Side-chain substitutions in a nanobody against FrpC

The target is the iron-regulated protein FrpC from Pseudomonas savastanoi, in a sequence that may represent just one domain. The binder is a nanobody of 122 residues.

Target sequence: MIHGGGGNDTFIFNAGYGYLEIDNAYSAGEAPILKFGVGITAASLTVTTTPSGNSLIITDGIEGDQVVLDYSLLYPNNGVKQIQFSDGSNMTDSQLIDLIGINSHENVVDHVS

Starting nanobody: QVQLQESGGGLVQAGDSLRLSCTTSGSSFSDYIFGWFRQAPGEEREFGASIRYDGFALYADSVKGRFTISRDNAKNTVYLQMNSLKAEDTAVYYCAAVNPNRPPPDDPYGYWGQGTQVTVSS

Computed backbone of the complex, before any changes:
Amino acid sequence: MIHGGGGNDTFIFNAGYGYLEIDNAYSAGEAPILKFGVGITAASLTVTTTPSGNSLIITDGIEGDQVVLDYSLLYPNNGVKQIQFSDGSNMTDSQLIDLIGINSHENVVDHVS
Amino acid sequence: QVQLQESGGGLVQAGDSLRLSCTTSGSSFSDYIFGWFRQAPGEEREFGASIRYDGFALYADSVKGRFTISRDNAKNTVYLQMNSLKAEDTAVYYCAAVNPNRPPPDDPYGYWGQGTQVTVSS
């Protein structure tokens, strides 16, 4: 488990790292980053949730590799703001959530006050 | 602070539908994340579904495809539509709320309703 302590931290995850848990709460306007090493691409990621529905789980297709972003589904400023890959491409936290593959997400957006 | 009150529980037959409501009072409704949890006798409380202030909804695998959570910010109400009910859905259902602007506590759902009983007979 890594406690980020807030701020604009960069967390590194290389292929074959194993289990990584990120417990990071940050302020609005900060943009912490999860950077994937060589061999991990956006296409290789699978995104699921913890059974509680509180946190994102990211796997990269390599046995034993797992990243958990603690409370990232409960608080907008928990986990990371951006994912980066070694090829220079990136993905936002919103794009990660879109990868969960829950069809009801696409049809349930209500921001009325 | 927010106060939560569930309604809509009852006794139904397997295969039936039931809609639960959670009405809020006190602080601003639109800032909260809401969840529905359930607890069967002798079991731990179990996550069912949650809905964020922006409408993003998430479901436990056990209810995905059968339950739908929604919110009506104008009415300060969160709903749980439960379809194709099974005997194993029998539980007390609790509405809960998280304030997204606080650091995560040990129990991020800090506000809970009193619960409403749902009994599904086979």

The site combines a short helix and its adjoining loop (S72 to P76), a strand and turn (T49 to N54), and a second helix carrying I97. At the start, the nanobody's I33 in CDR1 and P108 and Y109 in CDR3 rest on target L74, while its V98 and P104, also in CDR3, rest on target Y75. Framework F47 lies against target S52 and G53. In CDR2, L58 meets target T49 and G53, and F56 meets target I97.

All structures and binding changes here are computational predictions, not observations. Numbering runs sequentially along each chain and follows no antibody scheme. Substitutions are always in the nanobody, and each mutant is compared with its parent, the best design up to that point.

The thing to know about R52K/Y53F/P104D is that it is predicted to weaken the interaction. In the parent, CDR2 residues R52 and Y53 only graze the target, at L73 and I97 and at P76 respectively, while P104 lies against target Y75. The mutant cannot be placed reliably. A carboxylate may be a poor neighbour for the tyrosine ring, but the three effects cannot be separated. The parent stays.

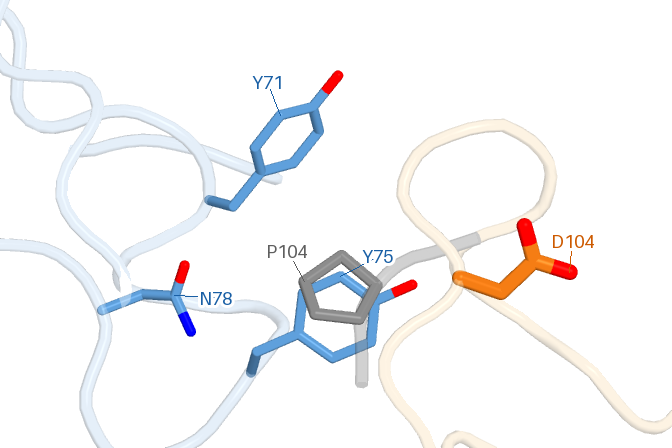
P104D near target Y71, Y75 and N78, with the old side chain gray, the new one orange and target residues blue. In every panel, a dashed line is a polar contact in that particular model; some don't hold up in repeat predictions, and the text doesn't count them.

On this prediction, N99G/P104G/P108E would make binding weaker. All three positions are in CDR3, where N99 brushes target Y75 and the prolines cover target Y75 and L74. No dependable pose emerges. Removing two prolines and adding two glycines plausibly loosens the loop as well as stripping away nonpolar surface. The mutant is dropped.

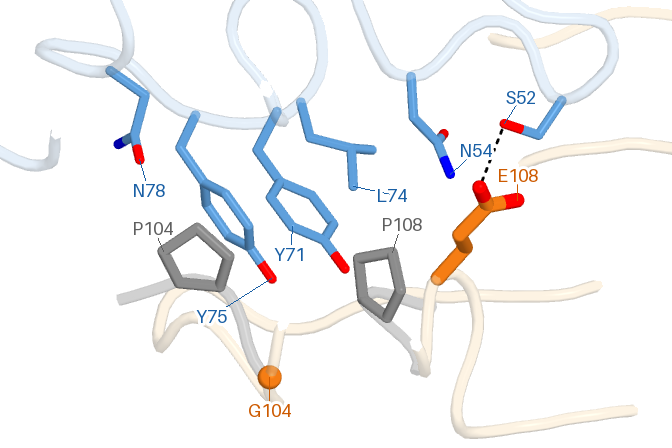
P108E and P104G beside target N54, Y71, L74 and Y75.

If I33V is engineered into this binder, the target is expected to find it a much tighter partner. Valine is one carbon smaller than isoleucine and still sits on target L74, but the pose shifts. Nanobody V98 now reaches target L74 too, N99 makes a backbone hydrogen bond to target Y75, and R102 forms a salt bridge with target D23, while P104 leaves target Y75. The smaller side chain may let the nanobody settle more comfortably around the leucine. This mutant becomes the parent.

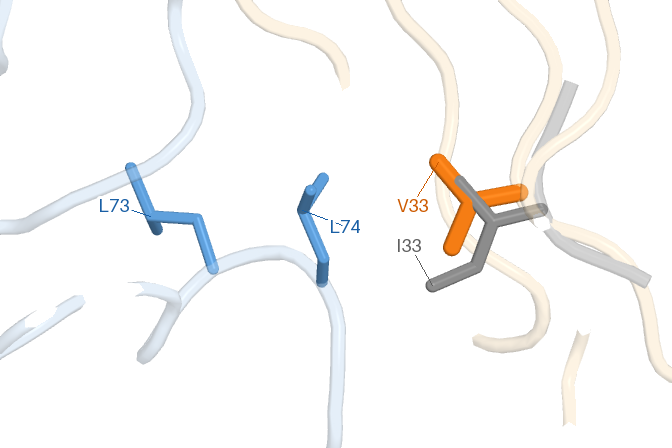
I33V next to target L73 and L74.

Binding-wise, the P104I mutant is essentially unchanged in the model. The proline has no stable contact in this parent, and isoleucine only skims target Y75. The pose moves, costing the N99 hydrogen bond and the contacts of R102 with target D23 and Y71. Evidently these can go without a net penalty, which cautions against explaining I33V by them alone. The parent is kept.

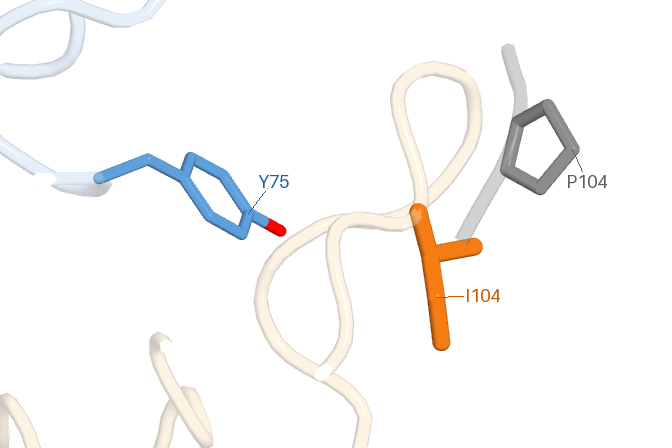
P104I near target Y75, with the old binder laid onto the new pose.

For the P100A mutant, predicted binding persists about unchanged. This CDR3 proline grazes target Y75, and alanine lightly touches target L74, Y75 and P76. The same N99 and R102 contacts disappear as the pose shifts, but nanobody P104 returns to target Y75 and D106 gains a backbone hydrogen bond to target Y71. CDR3 seems to have several comparable ways to lie here. The substitution is not retained.

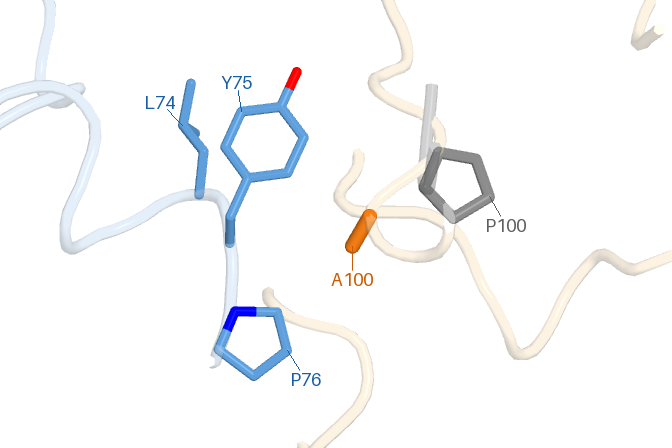
P100A alongside target L74, Y75 and P76.

For the modelled complex, Y53W/D54K/V98L/N101F is a strongly affinity-reducing change. In the parent, Y53 rests on target P76 and V98 on target L74 and Y75, while D54 and N101 have only glancing contacts, with target V112 and Y75. The mutant has no trustworthy pose. Three enlarged side chains around one short stretch of target could crowd it, and a charge is reversed too, so no single substitution can be blamed. The parent stands.

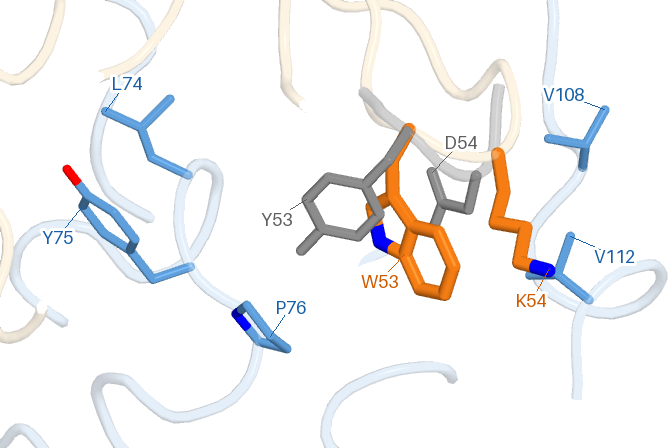
Y53W and D54K laid onto the earlier pose, with target L74, Y75, P76, V108 and V112.

The thing to know about Y53D/A57Y/L58Y is that it greatly weakens the computed interaction. Within CDR2, aspartate replaces the ring lying on target P76, and tyrosines replace both A57, which has no steady contact, and L58, which fits against target T49 and G53. With the resulting pose uncertain, lost ring packing and excess bulk are both only possible causes. The mutant is discarded.

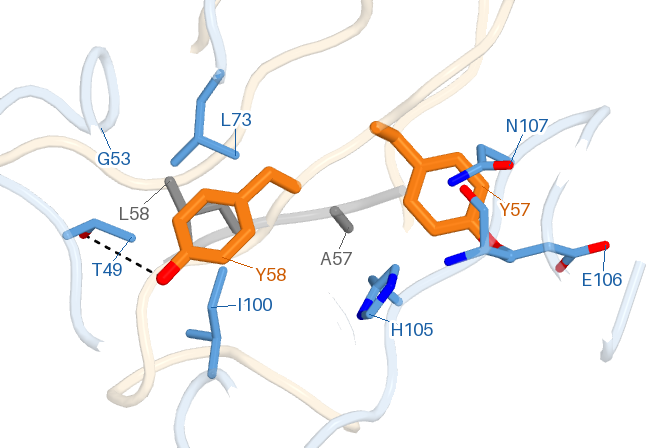
L58Y and A57Y with target T49, G53, L73 and I100 among their surroundings.

On this prediction, Y53V/F56Q/Y59L/Y109E would make binding far weaker. Four aromatic rings go at once: Y53 from target P76, F56 from target I97 and I100, Y109 from the edge of target N54 and L74, and Y59, which makes no regular contact. The model finds no convincing placement. The combined loss of nonpolar surface is a reasonable suspect, and the parent remains.

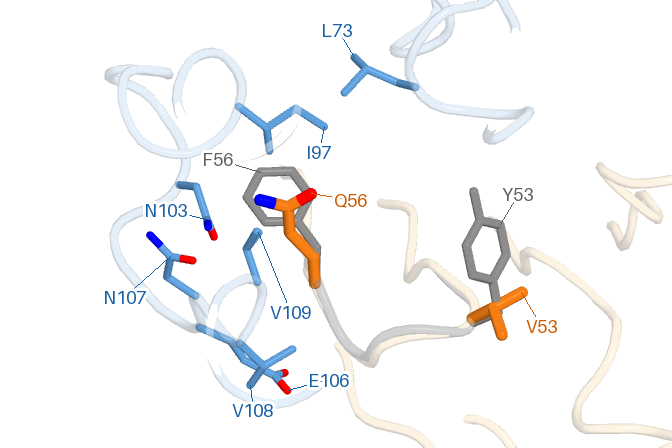
F56Q and Y53V laid onto the earlier pose, with target L73, I97 and N103 among the residues drawn.

If F56R/L58I/P104I is engineered into this binder, the target should, by prediction, find it a tighter partner. F56 lies on target I97 and I100, whereas arginine lies along target S94 and I97 and forms a salt bridge with target D98. Its long stem and charged tip suit a helix with hydrophobic and acidic residues side by side. I58 keeps target T49 and trades G53 for L73, and I104 merely brushes target Y71.

In the shifted pose, nanobody R52 packs against target I97, while the N99 hydrogen bond and the R102 contacts with target D23 and Y71 are lost. Since P104I alone is neutral, the CDR2 pair probably supplies the gain, in unknown shares. All three substitutions pass into the new parent.

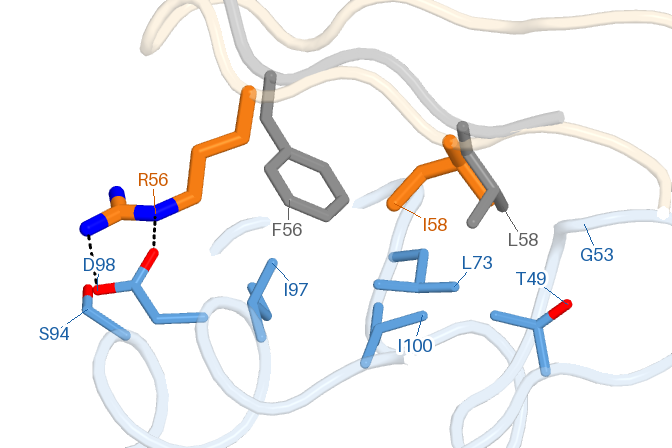
F56R and L58I with target T49, L73, S94, I97 and D98.

Binding-wise, the Y109L mutant is predicted to be severely impaired. In this parent the CDR3 tyrosine presses on target L74, and with leucine there the complex has no reliable pose. Hydrophobicity alone seems insufficient, and the ring's reach or flat shape may be needed. The tyrosine stays.

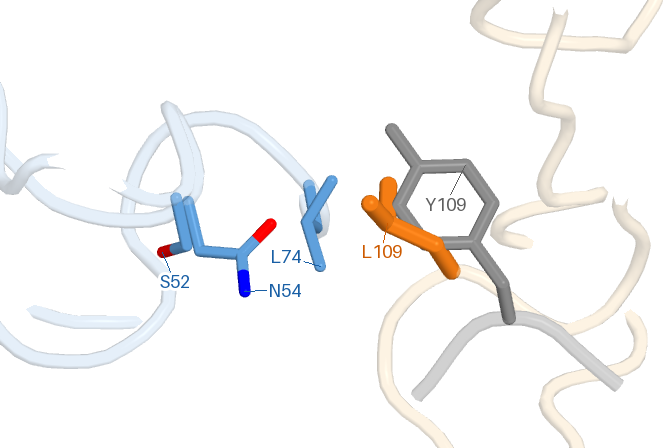
Y109L near target S52, N54 and L74.

For the S50Q/R56N/P108Y mutant, predicted binding deteriorates sharply. Glutamine enlarges a CDR2 serine that just touches target G53. Asparagine lacks the charge with which R56 pairs with target D98, and tyrosine replaces a compact proline lying on target Y71 and L74. Any of these could hurt, and the uncertain pose does not tell us which. None is kept.

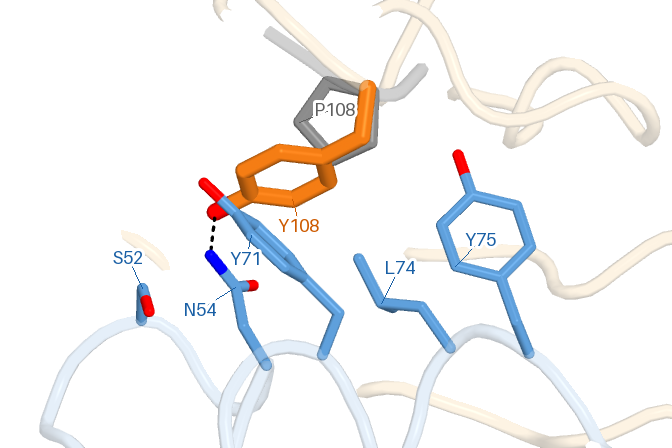
P108Y beside target N54, Y71, L74 and Y75.

For the modelled complex, N99D is a roughly affinity-neutral change. Asparagine and aspartate have similar shapes, and each only grazes target Y75. The added charge appears to matter little at this marginal CDR3 position, and the parent is retained.

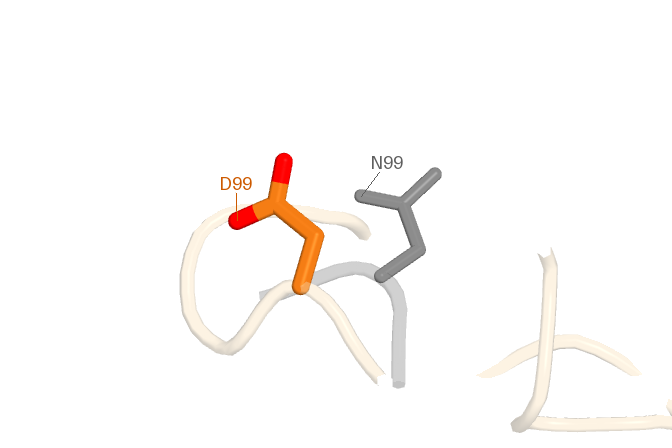
N99D, with no target residue close enough to be drawn.

The thing to know about S50E is that it is computed to weaken the interaction greatly. Serine makes only slight contact with target G53, yet with glutamate no credible pose is found. A light contact need not mean spare room. A longer polar side chain may simply not fit, which would also be consistent with the mutant containing S50Q. Serine stays.

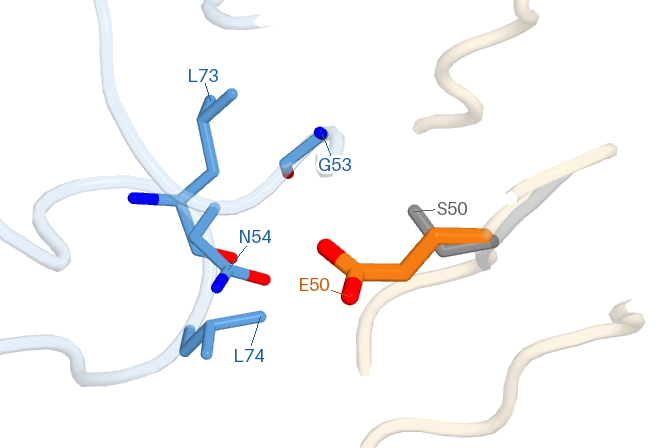
S50E laid onto the earlier pose, near target G53, N54, L73 and L74.

On this prediction, R52H would make binding much weaker. Arginine hydrogen bonds to the backbone of target L73 and packs against target I97. Histidine keeps the hydrogen bond but packs against L73 instead, and nanobody R102 gains contact with target Y71 and Y75. Arginine's length or positive charge may matter, but the contacts do not explain so large a drop. The parent is kept.

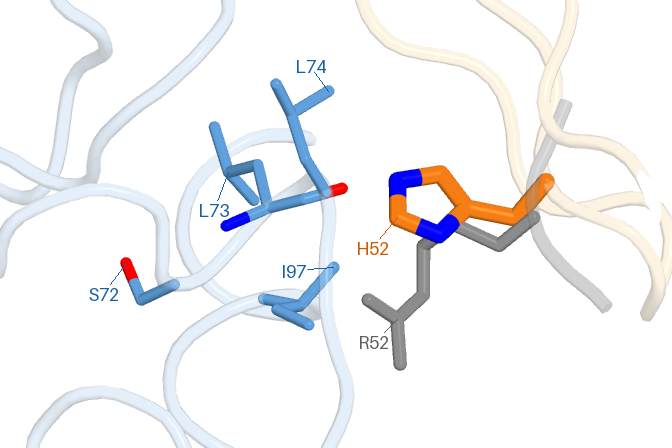
R52H with target S72, L73, L74 and I97.

If Y53W/G55D/A57T/P105E is engineered into this binder, the target is predicted to find it a tighter partner. Where Y53 covers target P76, the larger tryptophan spans target L74, Y75 and P76. The other three positions have no stable contact before or after. Nanobody N99 regains its backbone hydrogen bond to target Y75, and R102 its contacts with target D23 and Y71, while R52 loses its packing on target I97.

Tryptophan is the most visible candidate for the gain, but it is never tested alone, and it also occurs in the much poorer Y53W/D54K/V98L/N101F mutant. Context evidently matters. All four substitutions are carried forward.

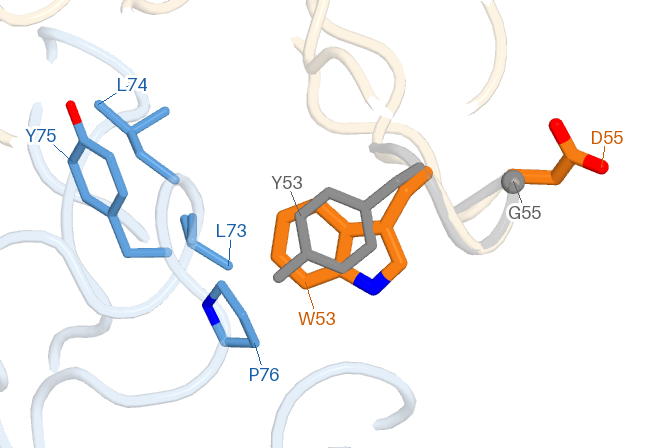
Y53W and G55D with target L73, L74, Y75 and P76.

Binding-wise, the P108E mutant is impaired in the model. Proline sits on target L74 and Y75. Glutamate keeps L74 and both packs against and hydrogen bonds to target Y71, but gives up Y75. The N99 hydrogen bond and the R102 contacts with target D23 and Y71 go as well. Proline's compact, rigid ring may help shape CDR3, an inference that fits the earlier mutants with glutamate or tyrosine here. The proline stays.

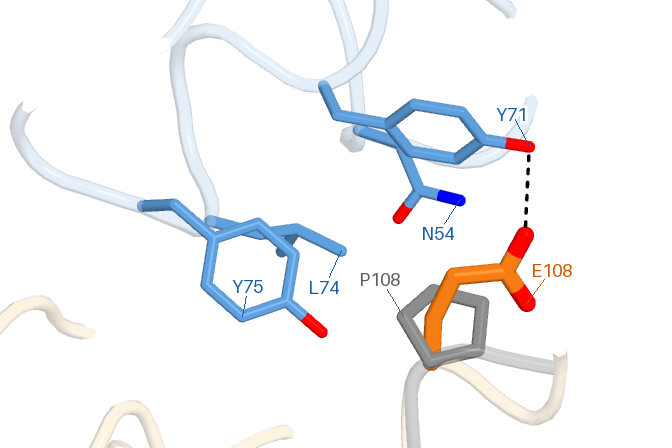
P108E beside target N54, Y71, L74 and Y75.

The best design overall is therefore I33V/Y53W/G55D/F56R/A57T/L58I/P104I/P105E. It has a confidently modelled interface and is predicted to bind far better than the starting nanobody.

Final nanobody: QVQLQESGGGLVQAGDSLRLSCTTSGSSFSDYVFGWFRQAPGEEREFGASIRWDDRTIYADSVKGRFTISRDNAKNTVYLQMNSLKAEDTAVYYCAAVNPNRPIEDDPYGYWGQGTQVTVSS

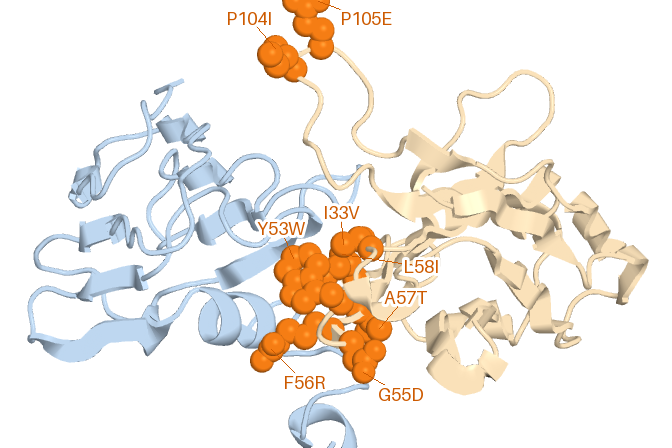
The whole final complex, with the target pale blue, the nanobody pale orange and side chains that differ from the start as orange spheres.

What the predictions favor, above all, is a close nonpolar fit around target L74, Y75 and P76. The nanobody provides it with small valines at 33 and 98, proline at 108, tyrosine at 109 and a broad aromatic ring at 53. Valine at 33 is the only gain traced to a single substitution. Alongside these, F47 covers target S52 and G53, and a branched aliphatic residue at 58 meets target T49 and L73.

Around that patch, the predictions favor arginine at 52, which bonds to the backbone of target L73, and arginine at 56, which lies on target I97 and pairs with D98. Nanobody R102 reaches target D23, Y71, Y75 and N78, although its salt bridge comes and goes without consistently tracking predicted binding. Positions 99, 100 and 104 tolerate the single substitutions tried. The changes to avoid are glutamate at 50 or 108, histidine at 52 and leucine at 109, and there is reason for caution in adding several bulky side chains or removing several rings at once.